Reading a nanobody interface on the UPF0235 protein OCH239_11785, edit by edit

The target, UPF0235 protein OCH239_11785 from Alphaproteobacteria: MKPPDLSHLAQPGSTLSLRVTPRASRDAVEETAAGLKVRVTAPPEDGKANAAVQKLLAKALGIAKTRLTLIAGQTSRDKVFRID

The starting binder, a nanobody of 125 residues: QVQLVESGGGSVQAGGSLRLSCAASGSTSNILYMGWFRQAPGKEREGVAALYFSSGHKYYANSVKGRFTVSLDNAKNTVYLQMNSLKPEDTALYYCAAKALVRGRNGEKVPSKYWGQGTQVTVSA

Backbone model:
């Protein structure tokens, strides 16, 4: 499944606010008035959801995943990434 | 830690315009975005527009694209929603919301969401 094209958000130095749903039936990313709504099939445990989110987000943005830094929400469904 | 005060609601006839304001105060330096939501009678609250502070990116729901414009006055920490070509279906209670990073008990940064009190917009046919 291809994520939507969110390359317009890939501005270096900017932040992205996410609401994450782990253990979803499929991976998905959607832009909303409340930020990015992100669904991943990965479970939340052992950083699995965070890794899946980073990978999915990088693909949607069209950037290397190493340019994404999780700056808030390590253990929360409300996460913030910075684009480096 | 963030307080939001909305203003600018009122009654207009279809085709008219209104400008809503949302002034943020308190710990405003860590605001990530501010946005507008609305709730019509008998309907669920829906997102209308948002502005992301770091990029200046603006989001609009499909139902308002081309008619509504969100903007920011950084000096006043105030977000505006200019609503043009208003329709009766735009009638709703409009809420301002903000998401900001705040410090948790352990010093970690935690995203938190804040809401204003709502301002009524009524558009008559």
């Amino acid at each position: 499944m291809k994520p939507p094209d969110l390359s317009h958000l890939a501005q270096p130095g900017s932040t992205l606010s996410l609401r994450v749903t782990p253990r979803a039936s499929r991976d998905a990313v959607e832009e909303t008035a409340a930020g990015l709504k992100v669904r991943v099939t990965a479970p939340p445990e052992d950083g699995k959801a965070n890794a899946a989110v980073q990978k999915l987000l990088a693909k949607a943005l069209g950037i290397a995943k190493t340019r994404l830094t999780l700056i808030a929400g390590q253990t929360s469904r409300d996460k913030v990434f910075r684009i480096d | 830690q963030v307080q939001l005060v909305e203003s600018g609601g009122g009654s207009v006839q279809a085709g008219g315009s209104l400008r809503l304001s949302c002034a943020a105060s308190g710990s405003t330096s860590n605001i990530l975005y501010m946005g507008w939501f609305r709730q019509a009678p008998g309907k669920e609250r829906e997102g209308v527009a948002a502005l992301y502070f770091s990029s200046g990116h603006k989001y609009y729901a499909n139902s308002v694209k081309g008619r509504f414009t969100v903007s920011l006055d950084n000096a006043k920490n105030t977000v505006y929603l200019q609503m043009n070509s208003l329709k009766p279906e735009d009638t709703a209670l409009y809420y301002c919301a903000a998401k900001a990073l705040v410090r948790g008990r352990n010093g970690e940064k935690v995203p938190s969401k804040y809401w204003g009190q709502g301002t009524q917009v009524t558009v008559s046919a």

Let us look first at the site. The target offers a strand running through Ser14, Thr15, Leu16, Ser17 and Leu18, a loop from Thr32 to Gly35 with Glu31 and Leu36 at its edges, and a third patch around Ile71, Ala72, Gly73, Asp78 and Val80. Leu9, on a helix, sits at the rim. Most of this is small or greasy, with two acids, Glu31 and Asp78, standing out.

In the starting binder, CDR1 supplies Leu32, against Val80, and Tyr33, against Ser17 and Ala34. CDR2 supplies Tyr52, Ser54, His57 and Tyr59, spread over the first strand and the loop. CDR3 supplies Lys99, in a salt bridge with Asp78, and Pro111, resting on Ala72, Asp78 and Val80. Numbering simply counts along each chain.

Everything here, structures and outcomes alike, comes from a prediction model rather than a measurement, and real binding may differ. Each design changes the incumbent, meaning the best design so far.

1. The first design is Tyr33His + Tyr59Gly, one edit in CDR1 and one in CDR2. Predicted affinity falls sharply, and the starting binder remains the incumbent. Tyr33 had rested on the target's Ser17 and Ala34 and hydrogen-bonded to the backbone of Ala34; His33 keeps only a hydrogen bond to Ser17. Tyr59 had covered Glu31, Thr32 and Ala33, and Gly59 holds nothing steadily. The likely reason is lost aromatic surface over the loop, though the pair cannot be divided.

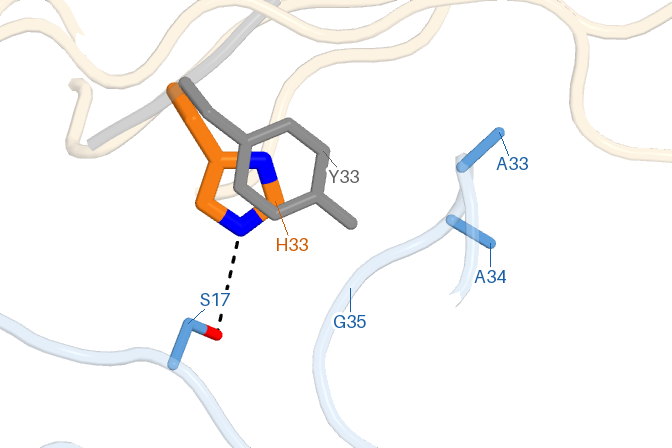
Close-up of Tyr33His, with the old side chain gray, the new one orange, and the target's Ser17, Ala33, Ala34 and Gly35 blue. Dashes in these pictures mark polar contacts in a single prediction; some don't hold up in repeat predictions, and the text doesn't count them.

2. Next comes Tyr52Gln + Pro111Ala, in CDR2 and CDR3. Predicted binding is about unchanged, and the incumbent stays. Tyr52 had sat on Gly35 and bonded to its backbone; Gln52 instead hydrogen-bonds to the backbone of the target's Thr15. Ala111 touches Asp78 and Val80 more lightly than Pro111 did. Elsewhere, Tyr59 picks up Gly35 and Leu101 picks up Val80. One polar contact replaces another, which may be why the balance holds.

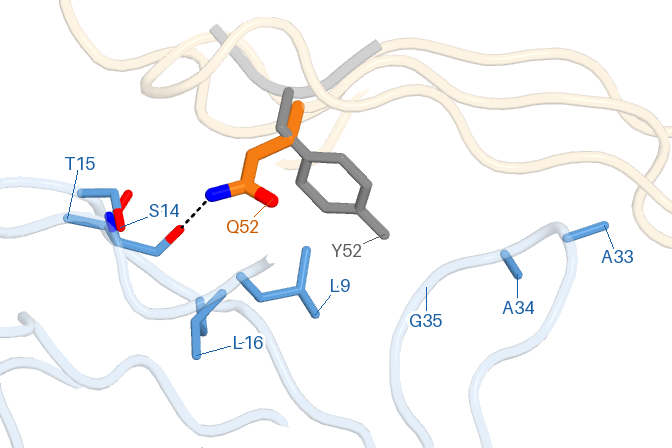
Close-up of Tyr52Gln, with the target's Leu9, Ser14, Thr15, Leu16, Ala33, Ala34 and Gly35.

3. Now Thr28Val + Lys109Pro, in CDR1 and CDR3. Predicted affinity rises, and this design becomes the incumbent. Position 28 has no steady contact with the target before or after. Lys109 had only grazed Ala72 and Gly73, whereas Pro109 rests firmly on Ala72. A compact nonpolar residue plausibly suits that small nonpolar neighbor better than a long charged one, but the two edits were not tried apart.

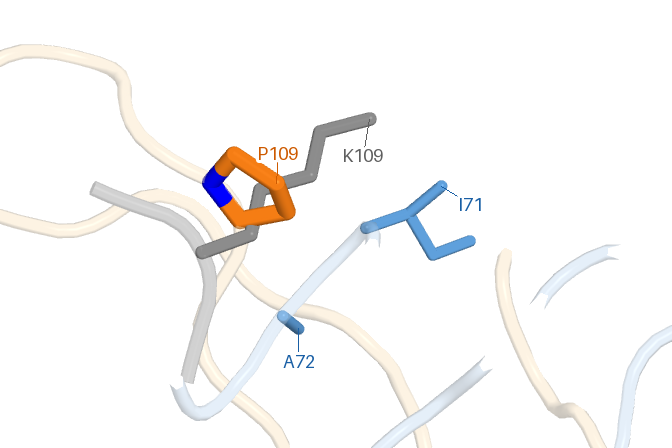
Close-up of Lys109Pro, with the target's Ile71 and Ala72.

4. The following design, Tyr33Leu + Tyr52Gln, brings back the glutamine and pairs it with a CDR1 edit. Predicted binding is improved, and both edits are carried forward. Leu33 only brushes Ala34, giving up the tyrosine's hydrogen bond. Gln52 again reaches the backbone of Thr15. Around them, Leu32 gains Ser17, Tyr59 gains Gly35 and Pro111 gains Gly73, while Phe37 and Ala50 lose their packing on Ala33. The gain may come from this wider resettling, since Leu33 itself touches little.

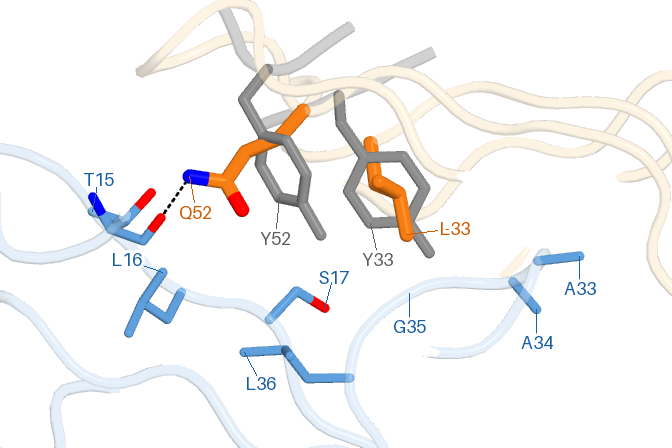
Close-up of Tyr33Leu and Tyr52Gln, with the target's Thr15, Leu16, Ser17, Ala33, Ala34, Gly35 and Leu36.

5. Tyr59Glu + Leu101Gly puts an acid in CDR2 and removes a side chain from CDR3. Predicted affinity drops steeply; the incumbent is kept. In it, Tyr59 covers Glu31, Ala33, Gly35 and Leu36, and Leu101 lightly touches Ile71, Ala72 and Val80. For the new residues the model gives no placement worth trusting, so no new contacts can be read. Glu59 would bring a negative charge toward the target's Glu31, a plausible source of trouble, but Leu101Gly may share the blame.

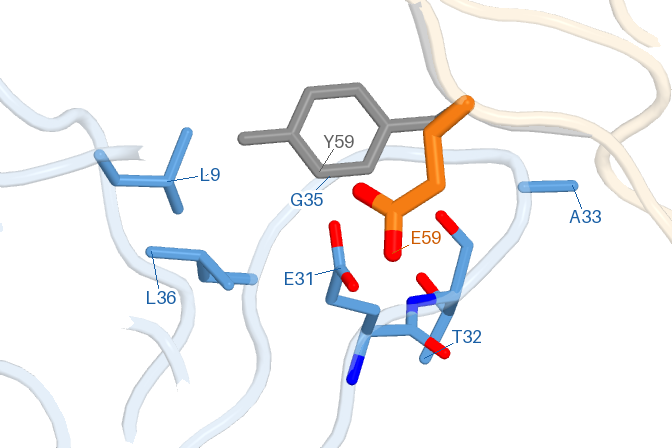
Close-up of Tyr59Glu laid onto the earlier design's pose, with the target's Leu9, Glu31, Thr32, Ala33, Gly35 and Leu36.

6. Leu32Val + Ser54Tyr trims a CDR1 side chain and enlarges one in CDR2. Predicted binding is reduced, and neither edit is kept. Leu32 had rested on Ser17 and Val80; the shorter Val32 makes only loose contact there. Tyr54 still sits on Ser14 but no longer hydrogen-bonds to the backbone of Thr15. New contacts appear, including His57 on His8 and Lys99 bonded to Ser17, without rescuing the design. The lost bond and the thinner Leu32 contact both fit the result.

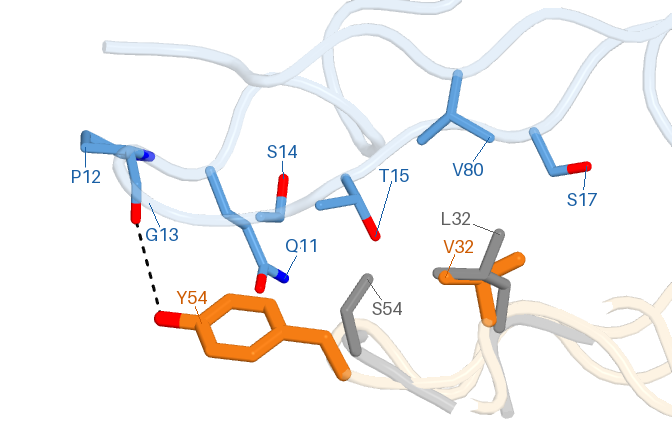
Close-up of Ser54Tyr and Leu32Val, with the target's Gln11, Pro12, Gly13, Ser14, Thr15, Ser17 and Val80.

7. Here the design is Tyr59Asn + Pro109Tyr, in CDR2 and CDR3. Predicted affinity falls a long way, leaving the incumbent in place. Asn59 hydrogen-bonds to Glu31 but abandons Ala33, Gly35 and Leu36. Tyr109 merely skims Ala72 and Gly73, where Pro109 had rested on Ala72. Gln52 also loses its bond to Thr15. One polar bond probably does not repay the lost tyrosine surface, though position 109 changed too.

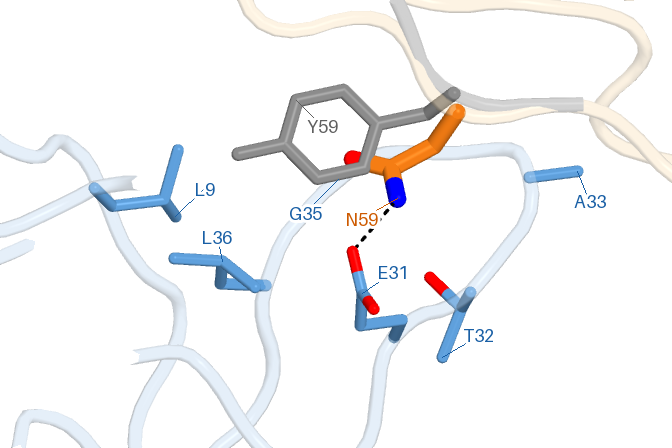
Close-up of Tyr59Asn, with the target's Leu9, Glu31, Thr32, Ala33, Gly35 and Leu36.

8. A larger set follows: Leu33Trp + Tyr59Ile + Lys99Tyr + Pro109Ile. Predicted binding is strongly reduced, and the incumbent stands. Trp33 gains Ala34, and Ile59 still covers Glu31, Thr32 and Ala33, but not Gly35 or Leu36. In CDR3, Tyr99 rests on Ser17 and gives up the salt bridge with Asp78, while Ile109 trades its packing on Ala72 for a backbone-to-backbone hydrogen bond with Gly73. Losing the charge pairing may hurt, but four edits together leave that open.

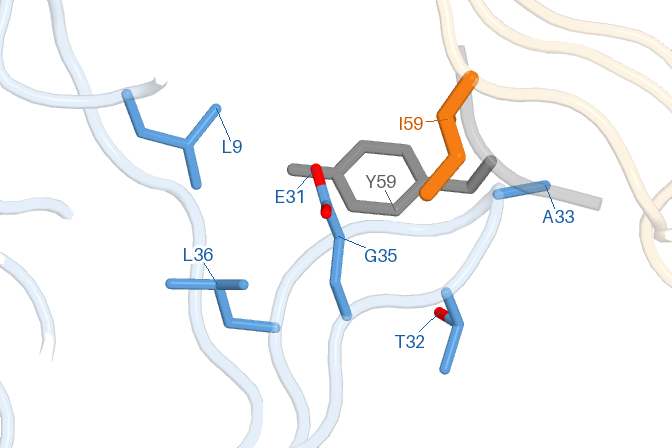
Close-up of Tyr59Ile, with the target's Leu9, Glu31, Thr32, Ala33, Gly35 and Leu36.

9. Another set of four: Lys58Arg + Val110Ile + Pro111Ala + Lys113Glu. Predicted affinity rises, and all four edits enter the new incumbent. Arg58, in CDR2, just reaches Glu31. In CDR3, Ile110 lightly touches Ala72 and Gly73, and Ala111 holds its neighbors more loosely than Pro111 did. Pro109 gains a backbone-to-backbone hydrogen bond with Gly73. Lys113 had sat close to the target's Arg19, positive beside positive; Glu113 removes that clash of charges, which may contribute, though it makes no steady contact itself.

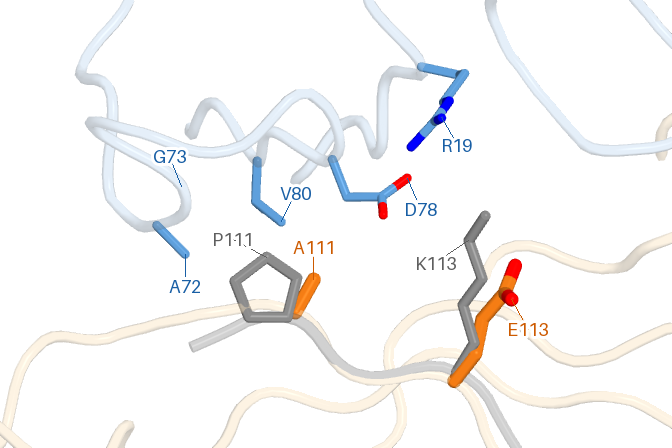
Close-up of Pro111Ala and Lys113Glu, with the target's Arg19, Ala72, Gly73, Asp78 and Val80.

10. Met34Ile + Val102Thr edits one residue in CDR1 and one in CDR3. Predicted binding is about unchanged, so the incumbent holds. Neither position has a steady contact with the target, before or after. With nothing altered at the interface, a flat result is unsurprising.

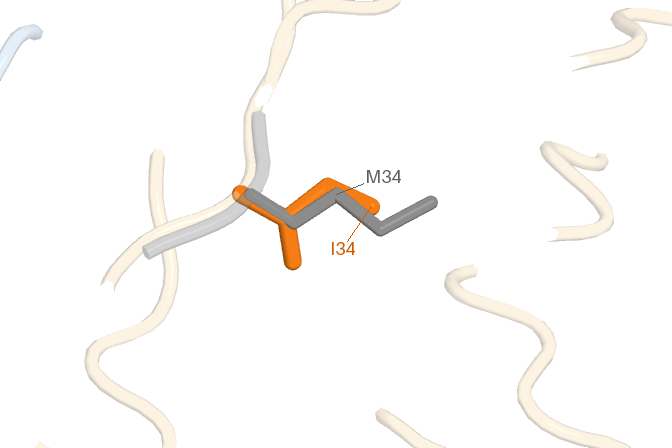
Close-up of Met34Ile, with no target residue close enough to be drawn.

11. Gly104Asp + Asn106Tyr alters CDR3 twice, adding a charge and an aromatic ring. Predicted affinity stays about level, and the edits are not adopted. Neither old nor new side chains meet the target steadily. Even sizeable chemical changes seem to matter little here, presumably because these residues lie away from the contact surface.

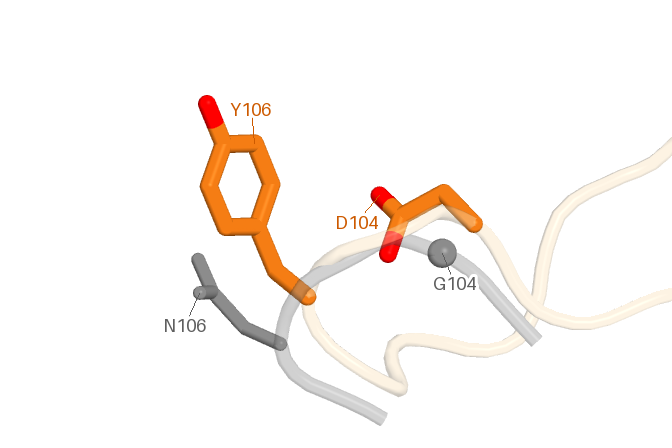
Close-up of Gly104Asp and Asn106Tyr, with no target residue close enough to be drawn.

12. Ala50Leu + His57Tyr + Tyr59Arg + Pro109Ile reworks CDR2 and touches CDR3. Predicted binding is reduced, and the incumbent survives. Yet there are gains: Tyr57 reaches His8 and Leu9 and bonds to Glu31, and Arg59 forms a salt bridge with Glu31. Against them, Arg59 leaves Ala33 and Gly35, Leu50 loses Ala50's backbone-to-backbone hydrogen bond with Ala33, and Ile109 loses Ile71. Added charge pairing apparently does not make up for the losses, whichever edit matters most.

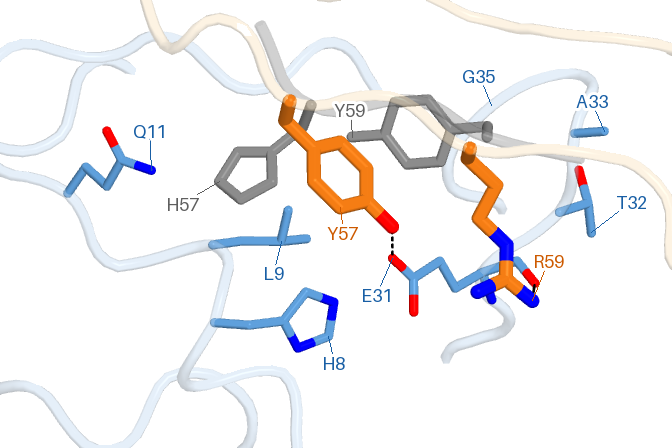
Close-up of Tyr59Arg and His57Tyr, with the target's His8, Leu9, Gln11, Glu31, Thr32, Ala33 and Gly35.

13. Leu32Pro + Leu101Asn changes two leucines, in CDR1 and CDR3. Predicted affinity falls sharply; the incumbent is untouched. Leu32 had rested on Val80, and Leu101 had lightly touched Ala72. The model cannot place either replacement reliably. Both edits take away leucine's greasy side chain near a nonpolar patch, a reasonable but unproven explanation.

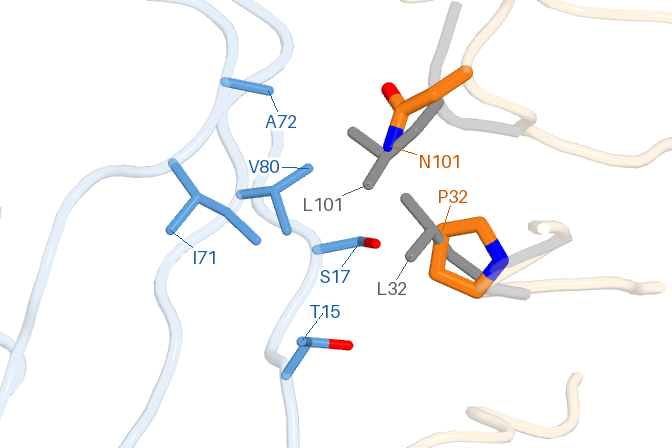
Close-up of Leu32Pro and Leu101Asn laid onto the earlier design's pose, with the target's Thr15, Ser17, Ile71, Ala72 and Val80.

14. Phe53Ile + Asn106Arg edits CDR2 and CDR3. Predicted binding is about unchanged, and neither edit goes forward. Phe53 might look like a natural contact residue, but it has no steady partner on the target, and Ile53 finds none. Nor does position 106, now carrying a positive charge. The contacts give no reason to expect a shift.

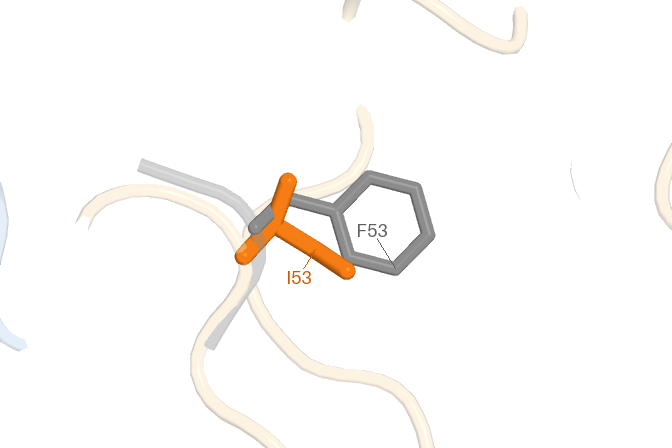
Close-up of Phe53Ile, with no target residue close enough to be drawn.

15. Val28Thr + Gln52Tyr + Pro109Leu + Ala111Pro returns three positions to their starting residues and tries leucine at 109. Predicted affinity is about the same, and the incumbent is retained. Tyr52 loses the bond to Thr15, Leu109 touches its surroundings only lightly, and Lys99 loses its salt bridge with Asp78. In exchange, Pro111 rests on Ala72, Gly73, Asp78 and Val80, and Leu33, Phe37 and Ala50 settle against the Ala33–Ala34 stretch. The extra nonpolar contact may offset the polar losses.

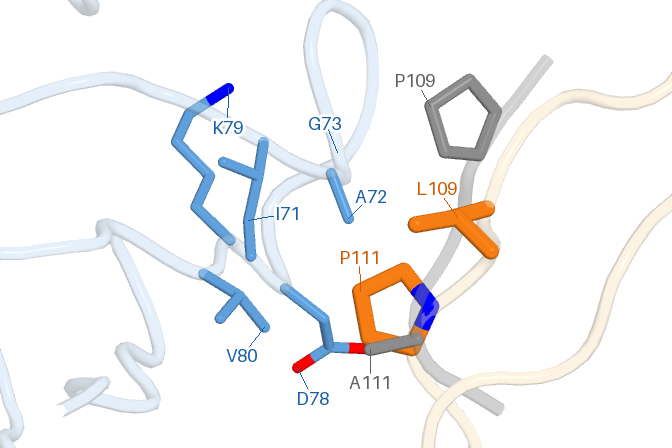
Close-up of Ala111Pro and Pro109Leu, with the target's Ile71, Ala72, Gly73, Asp78, Lys79 and Val80.

16. Pro109Leu + Ala111Lys repeats the leucine, now beside a lysine in CDR3. Predicted binding is strongly reduced, and the incumbent remains. Neither new side chain receives a dependable position. Pro109 had rested on Ile71 and Ala72, and Ala111 had lightly touched Ala72, Asp78 and Val80. Since Leu109 was tolerated in the previous design, suspicion falls on Lys111: a long charged chain may fit poorly beside Ala72 and Val80, even with Asp78 nearby.

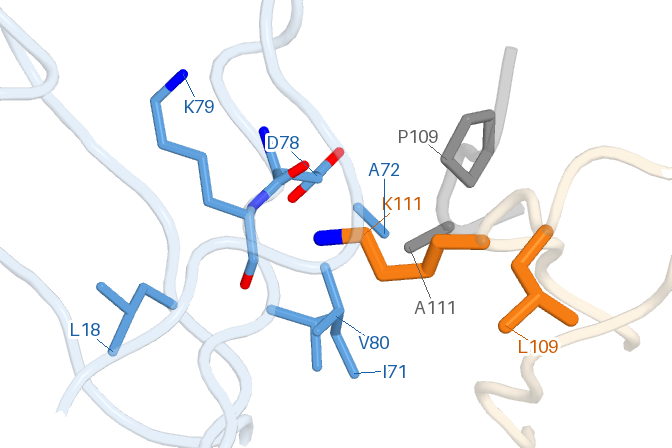
Close-up of Ala111Lys and Pro109Leu, with the target's Leu18, Ile71, Ala72, Asp78, Lys79 and Val80.

17. Leu32Thr + Arg58Asp + Leu101Ile + Ala111Lys spans all three CDRs. Predicted affinity falls sharply again, and the incumbent is kept. None of the four new residues is placed with confidence. The design gives up Leu32 on Val80, puts an acid at 58 near the target's Glu31, and again sets lysine at 111. Each could plausibly do harm, and the set does not separate them.

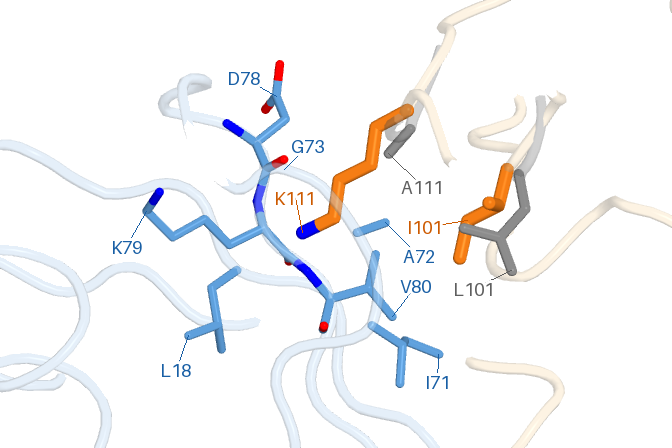
Close-up of Ala111Lys and Leu101Ile laid onto the earlier design's pose, with the target's Leu18, Ile71, Ala72, Gly73, Asp78, Lys79 and Val80.

So the design from paragraph 9 finishes as the overall best, with predicted affinity far above the starting binder's. It carries Thr28Val, Tyr33Leu, Tyr52Gln, Lys58Arg, Lys109Pro, Val110Ile, Pro111Ala and Lys113Glu.

The final binder: QVQLVESGGGSVQAGGSLRLSCAASGSVSNILLMGWFRQAPGKEREGVAALQFSSGHRYYANSVKGRFTVSLDNAKNTVYLQMNSLKPEDTALYYCAAKALVRGRNGEPIASEYWGQGTQVTVSA

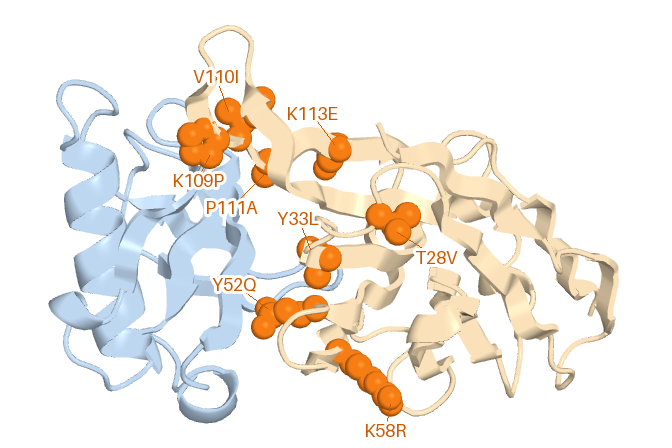
The whole final complex, with the target pale blue, the binder pale orange, and the side chains that differ from the start shown as orange spheres.

What, then, does this target want from a binder? The predictions favor a broad aromatic residue at 59, lying over Glu31, Ala33 and Gly35. Gly, Glu, Asn, Ile and Arg all appear there in losing designs, though never alone. They favor leucine at 32, against Val80; Val, Pro and Thr each arrive in designs that lose. Serine at 54, small and able to bond to Thr15, looks worth keeping, as does His57 against Leu9.

At 52, glutamine and tyrosine both seem workable. At 33, leucine sits in the best design, while histidine and tryptophan appear only in losing sets. Lys99 pairs sensibly with Asp78, yet one design holds level without that bridge, so it looks helpful rather than essential.

Around Ala72, the predictions favor compact, nonpolar residues: proline at 109, with leucine tolerated once, and alanine or proline at 111. Lysine at 111 is the clearest thing to avoid, though it was always tested in company. It also seems wise to keep acids away from Glu31 and positive charge away from Arg19. Finally, positions 34, 53, 102, 104 and 106 touch nothing steadily, and editing them leaves the prediction about where it was; effort is better spent where the binder meets the target.